Side-chain changes in a minibinder against Treponema 8-oxo-dGTP diphosphatase

The target is 8-oxo-dGTP diphosphatase from Treponema: MKSEVNASVACIAFNGKKVLIAHRNPTGCMGNRWEFPGGKVEEGESDADAVVREFSEEFGETVAVGQKIAETTFKHNGKERVLRAYVVTVPHDGVEKKFTLSEHTEYRWAEVAEIPTLDFVDSDLLIYPQVVKFLADSIPE

The starting minibinder is: QNIVLDERGIRQLHEMMRAAKRIAKRLLKRAKKKKVKGLTRQMMATVRQIIATDSNDEIDRLFAELVSLAIQRNAAQ

All structures and outcomes here are computed predictions, and none has been confirmed by experiment.

1. The starting design is the first parent, the best design so far against which a change is judged. V36T puts a hydroxyl on a valine in binder helix 2 that rests against target T117. The change is predicted to be neutral and is not kept. Threonine only grazes T117, which suggests that this contact contributes little.

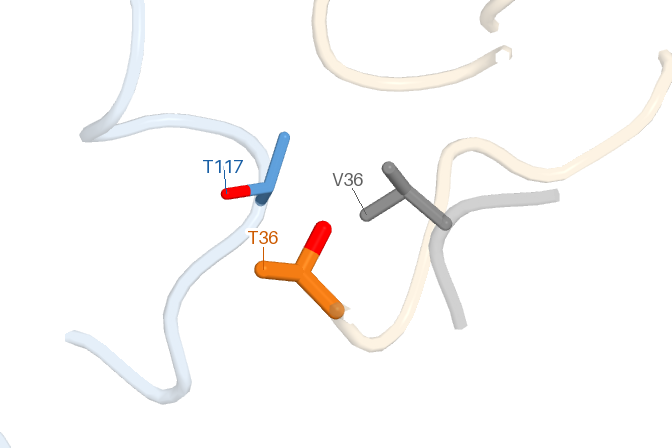
V36T beside target T117, with the old binder laid onto the new pose, the old side chain in gray, the new one in orange and the target in blue. Here and below, any dashes link polar atoms that lie close in one sampled model; the text counts only contacts that most of the models share.

2. D60Y/I71N alters two positions in binder helix 3. D60 forms a salt bridge with target K133, and I71 lies against target D122, L125 and L126. The variant ranks far worse, so the parent stays. The binder can no longer be placed reliably, leaving no new contacts to interpret. Losing the charge pair, the hydrophobic contact or both could be responsible.

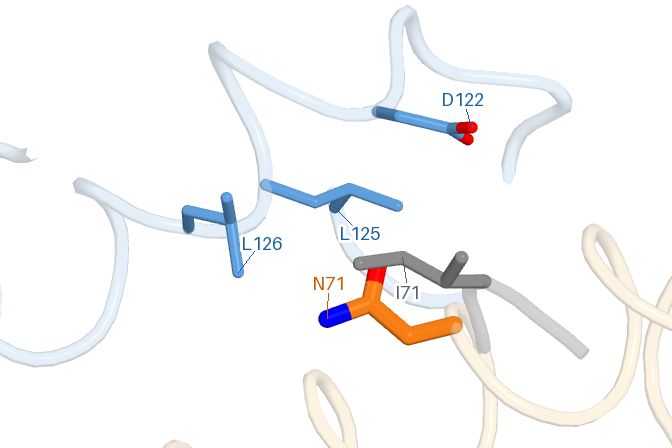
I71N with target D122, L125 and L126.

3. In R22K/F63L, the helix 1 arginine sits near the like charge of target K17, while the helix 3 phenylalanine touches target Y128, P129 and V132. The modelled interaction gets stronger, and both changes enter the parent. K22 is still near K17, L63 retains only P129, and binder L27 and D60 lose their respective contacts with target P116 and K133. These contacts do not explain the gain, and neither change can be credited alone.

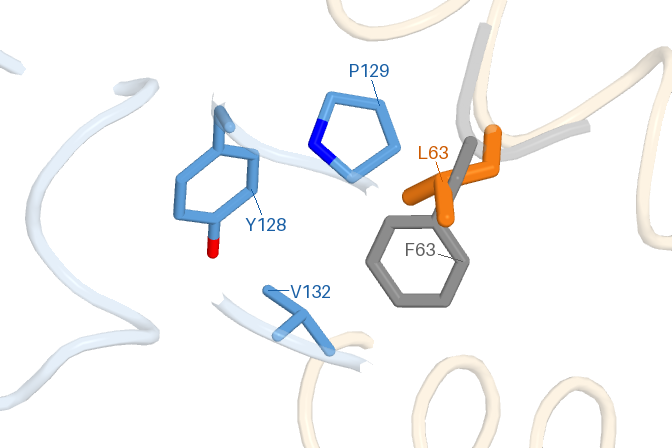
F63L with target Y128, P129 and V132.

4. A70V enlarges a helix 3 alanine that just brushes target P116 and L125. The result is inferior by the score and is set aside. Valine makes fuller contact with both residues, and binder L27 regains P116. Added contact is evidently not enough: a beta-branched side chain may crowd this spot or suit the helix less well.

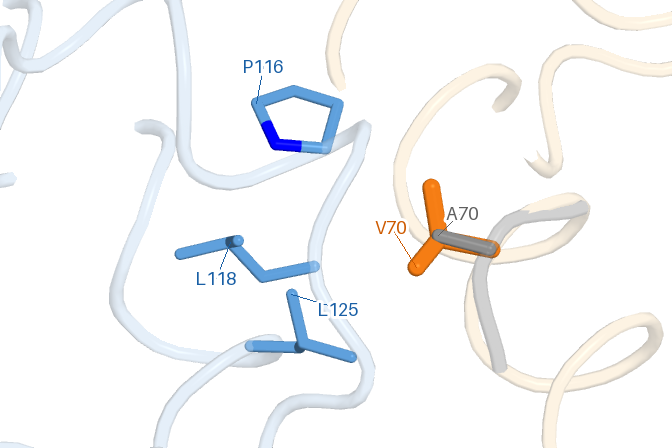
A70V with target P116, L118 and L125.

5. Binder A19, in helix 1, only just reaches target V132 and A136. A19L is predicted to strengthen binding and is carried forward. Leucine settles against target V132, L135 and A136, probably covering a nonpolar stretch of helix that alanine is too short to bury.

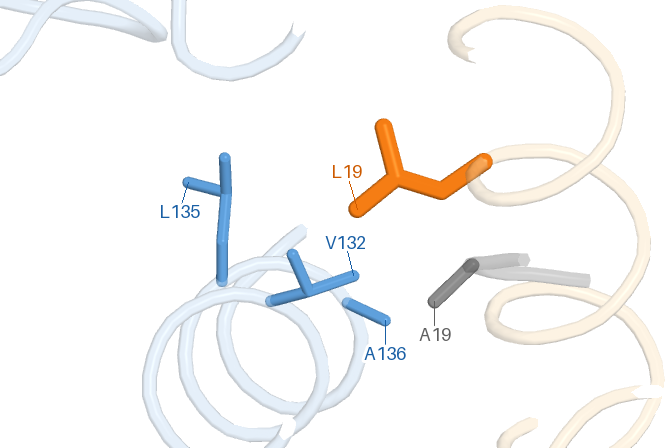
A19L with target V132, L135 and A136.

6. A64G removes a helix 3 methyl group that makes glancing contact with target P129. The ranking is about the same, and the parent keeps alanine. Glycine has similarly marginal contact with P129, so the methyl seems to add little.

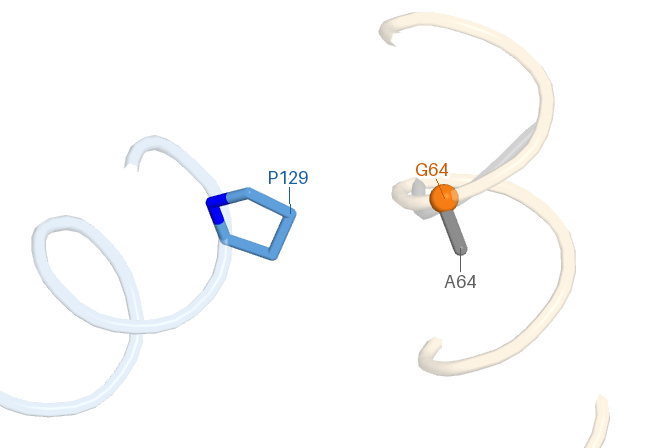
A64G beside target P129.

7. R11K/R73K replaces two binder arginines. R11 in helix 1 lies against target E141 and forms a salt bridge with it, while R73 in helix 3 hydrogen bonds to the backbone of target P116 and L118. The pair is predicted to be neutral and is not retained. K11 has no stable partner, but K73 preserves the backbone bonds. Binder A70 now meets target P116, and binder N74 trades target R33 for D119 and a backbone bond to L118. Gains and losses may roughly cancel.

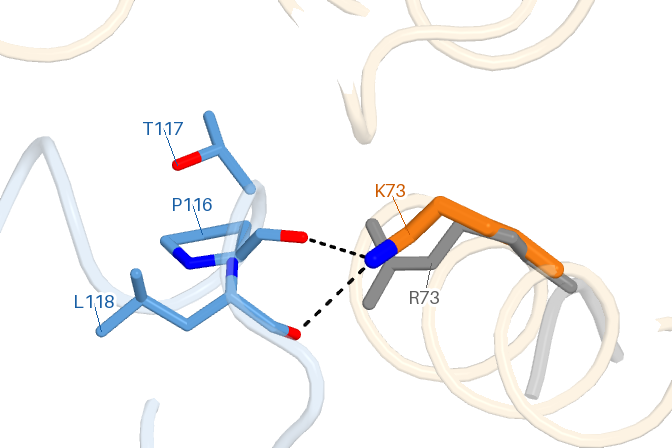
R73K with target P116, T117 and L118.

8. M16L changes a helix 1 methionine that contacts target V132, K133 and A136. This variant is superior by the score and becomes the parent. The pose shifts, placing L16 against target K17, L135 and A136. Binder L19 leaves its round 5 partners, while binder I3 gains contact with target K133 and F134, including a backbone hydrogen bond with K133. The benefit may come from this reseating as much as from the leucine itself.

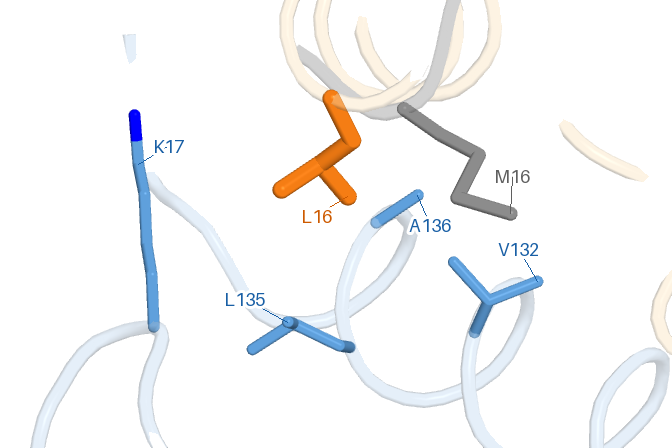
M16L with target K17, V132, L135 and A136, the old binder overlaid on the new pose.

9. M43S puts a small polar residue in binder helix 2, where methionine leans on target P116. The modelled interaction gets much weaker, and methionine stays. Serine finds no lasting target contact, and the binder shifts: I3 loses target K133 and F134, while binder Q12, L19 and I23 pick up target D137, V132 and A113, respectively. A long nonpolar side chain reaching the proline seems to help hold the whole pose.

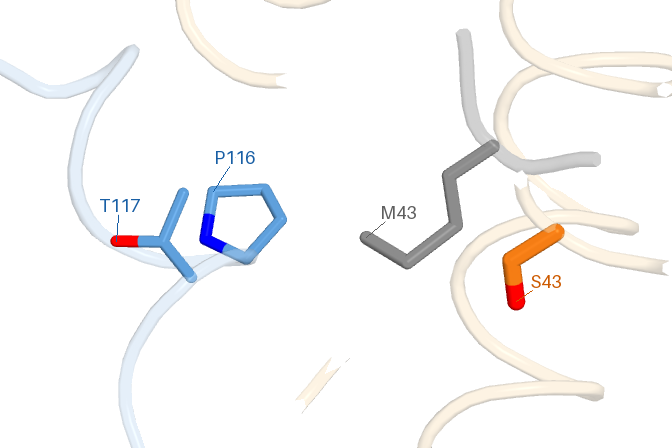
M43S with target P116 and T117.

10. A70L/N74Y adds bulk to helix 3, where A70 touches target P116, and N74 contacts target D119 and hydrogen bonds to the L118 backbone. The pair is predicted to be strongly deleterious and is dropped. The binder adopts a different pose, with L70 on target L125 and Y74 skimming target D122. Crowding at position 70 would agree with round 4, but the lost hydrogen bond could also matter.

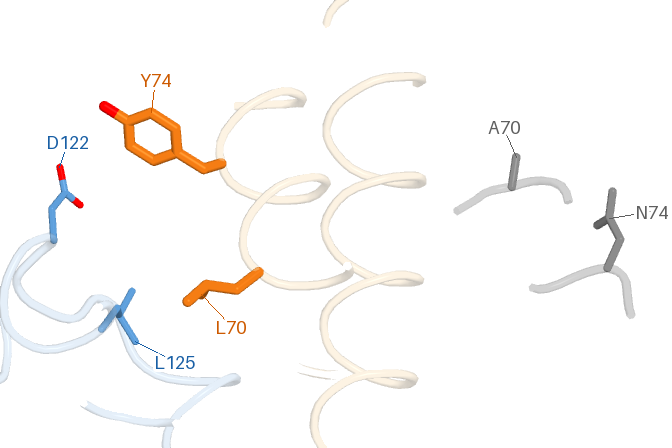
A70L/N74Y with target D122 and L125, the old binder overlaid on the new pose.

11. I71L exchanges the helix 3 isoleucine, which sits against target D122 and L125, for its isomer. The score is essentially unchanged, so the parent stands. Leucine keeps both partners, although binder I23 loses target T117. The exact branching of this hydrophobic side chain appears unimportant.

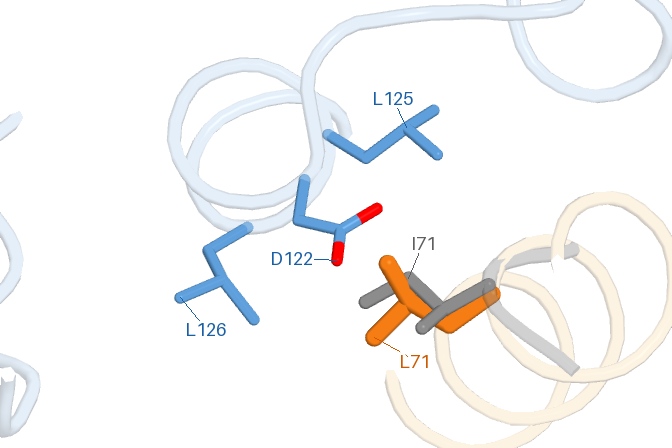
I71L with target D122, L125 and L126.

12. R8K replaces a helix 1 arginine that hydrogen bonds to the backbone of target A136, D137 and I139, forms a salt bridge with D137 and touches E141. The variant ranks level with the parent and is not adopted. Lysine keeps only the E141 contact. The lost bonds might have been expected to cost more; perhaps polar contacts near the target's chain end gain little over contacts with water.

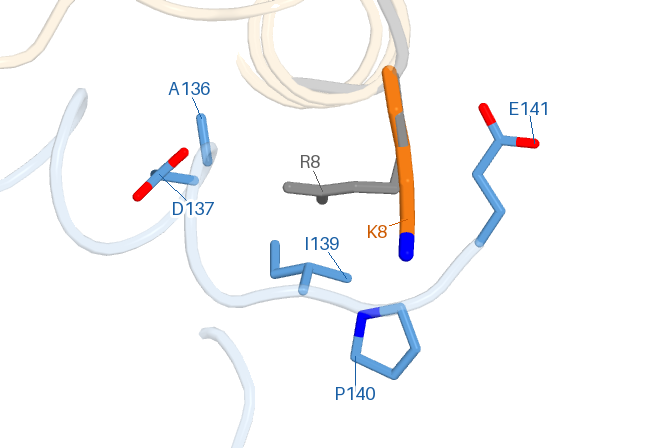
R8K with target A136, D137, I139, P140 and E141.

13. Both changes in Q12K/L27M fall in helix 1, where Q12 rests on target A136 and I139 and L27 on target T117. Predicted binding stays about the same, and neither is carried forward. K12 keeps the same partners, while M27 hardly reaches T117. Lysine's long aliphatic stem can plausibly stand in for glutamine's.

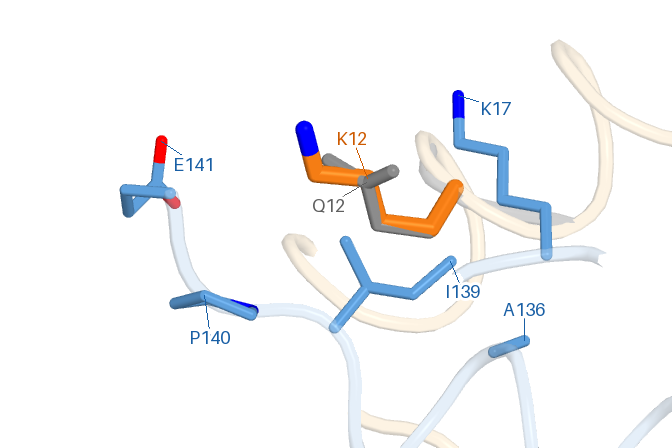
Q12K with target K17, A136, I139, P140 and E141.

14. Q12N shortens that same glutamine, still against target A136 and I139, by a methylene. This is predicted to weaken binding, so glutamine remains. N12 contacts target D137 in a shifted pose, where binder E15, L16 and L19 gain target A136, K133 and V132, respectively, but I3 loses K133 and F134. Taken with round 13, this suggests that reach matters more here than the amide group.

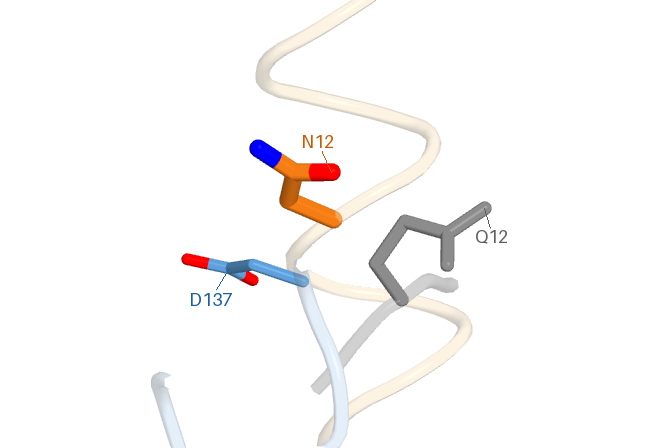
Q12N beside target D137, the old binder overlaid on the new pose.

15. A64W/I71N returns to helix 3, where A64 lightly touches target P129 and I71 contacts target D122 and L125. The combination ranks worse and is discarded. W64 lies on target L126 and P129, and N71 keeps both partners while adding a hydrogen bond to the D122 backbone. The pose shifts, again detaching binder I3 from target K133 and F134 as helix 1 makes other contacts. Either the bulk at 64 or the polarity at 71 could outweigh the new interactions.

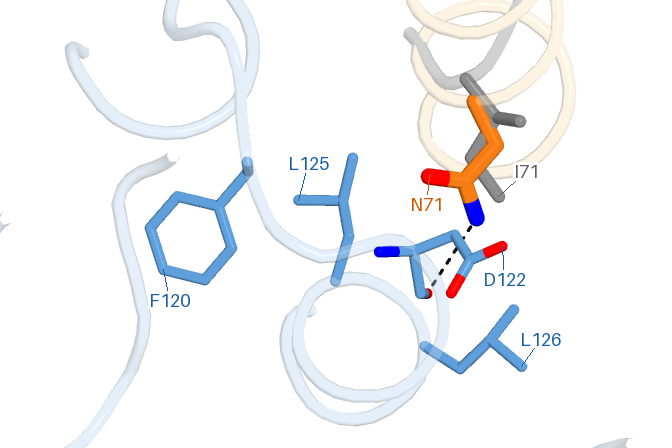
I71N with target F120, D122, L125 and L126.

16. I71Q changes only the isoleucine that meets target D122 and L125. It is far inferior by the score, and the parent is retained. The binder takes a different pose in which glutamine merely brushes target L126. Since leucine is tolerated and both variants containing N71 also rank lower, this position probably needs a hydrophobic side chain.

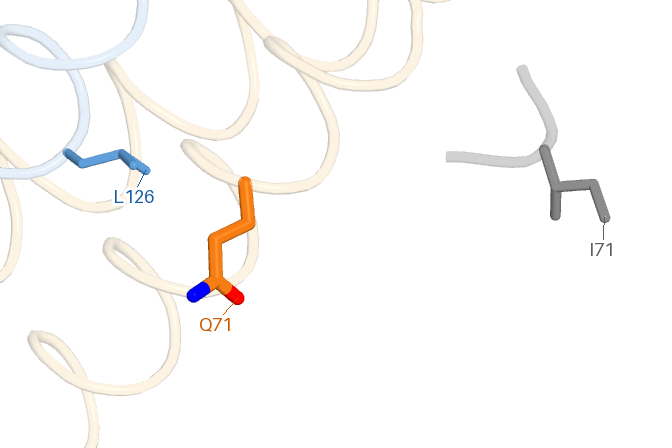
I71Q beside target L126, the old binder overlaid on the new pose.

The best design is the round 8 variant, carrying M16L/A19L/R22K/F63L. It ranks far better than the start, and its interface is predicted with confidence. Its sequence is: QNIVLDERGIRQLHELMRLAKKIAKRLLKRAKKKKVKGLTRQMMATVRQIIATDSNDEIDRLLAELVSLAIQRNAAQ

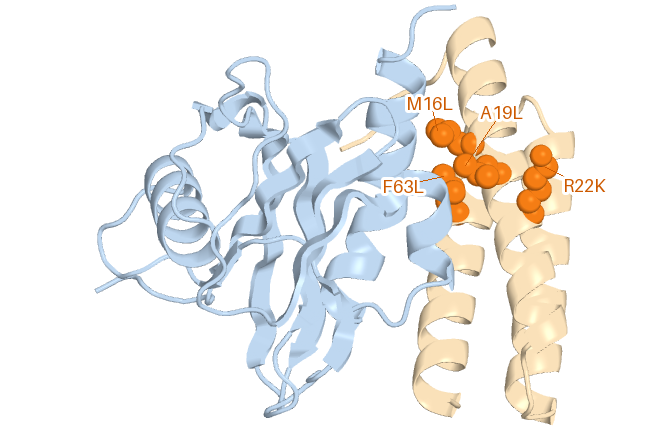
The whole final complex, with the target in pale blue, the binder in pale orange and the side chains that differ from the start as orange spheres.

Against this target, the predictions favor nonpolar coverage of P116 and of the helical surface from L125 to A136. The clearest binder requirements are a long hydrophobic side chain at 43, reaching target P116, and isoleucine or leucine at 71, against target L125. Leucine is favored at binder positions 16 and 19, although L19 ends up beside target E111 and A113. Binder L63, on target P129, V132 and K133, is supported only together with K22. Position 70 does best as alanine among the residues tried, and position 12 appears to need the reach of glutamine or lysine.

The predictions tolerate conservative changes at binder positions 8, 11, 27, 36 and 73, as well as glycine at 64. They disfavor small polar replacements at 43, amides at 71, extra bulk at 70 and shortening at 12. Binder D60, paired with target K133, and N74, bonded to the target L118 backbone, are prudent to keep, though neither is changed alone. Extra local contacts do not reliably improve the ranking, particularly when the binder shifts and its I3 leaves target K133 and F134.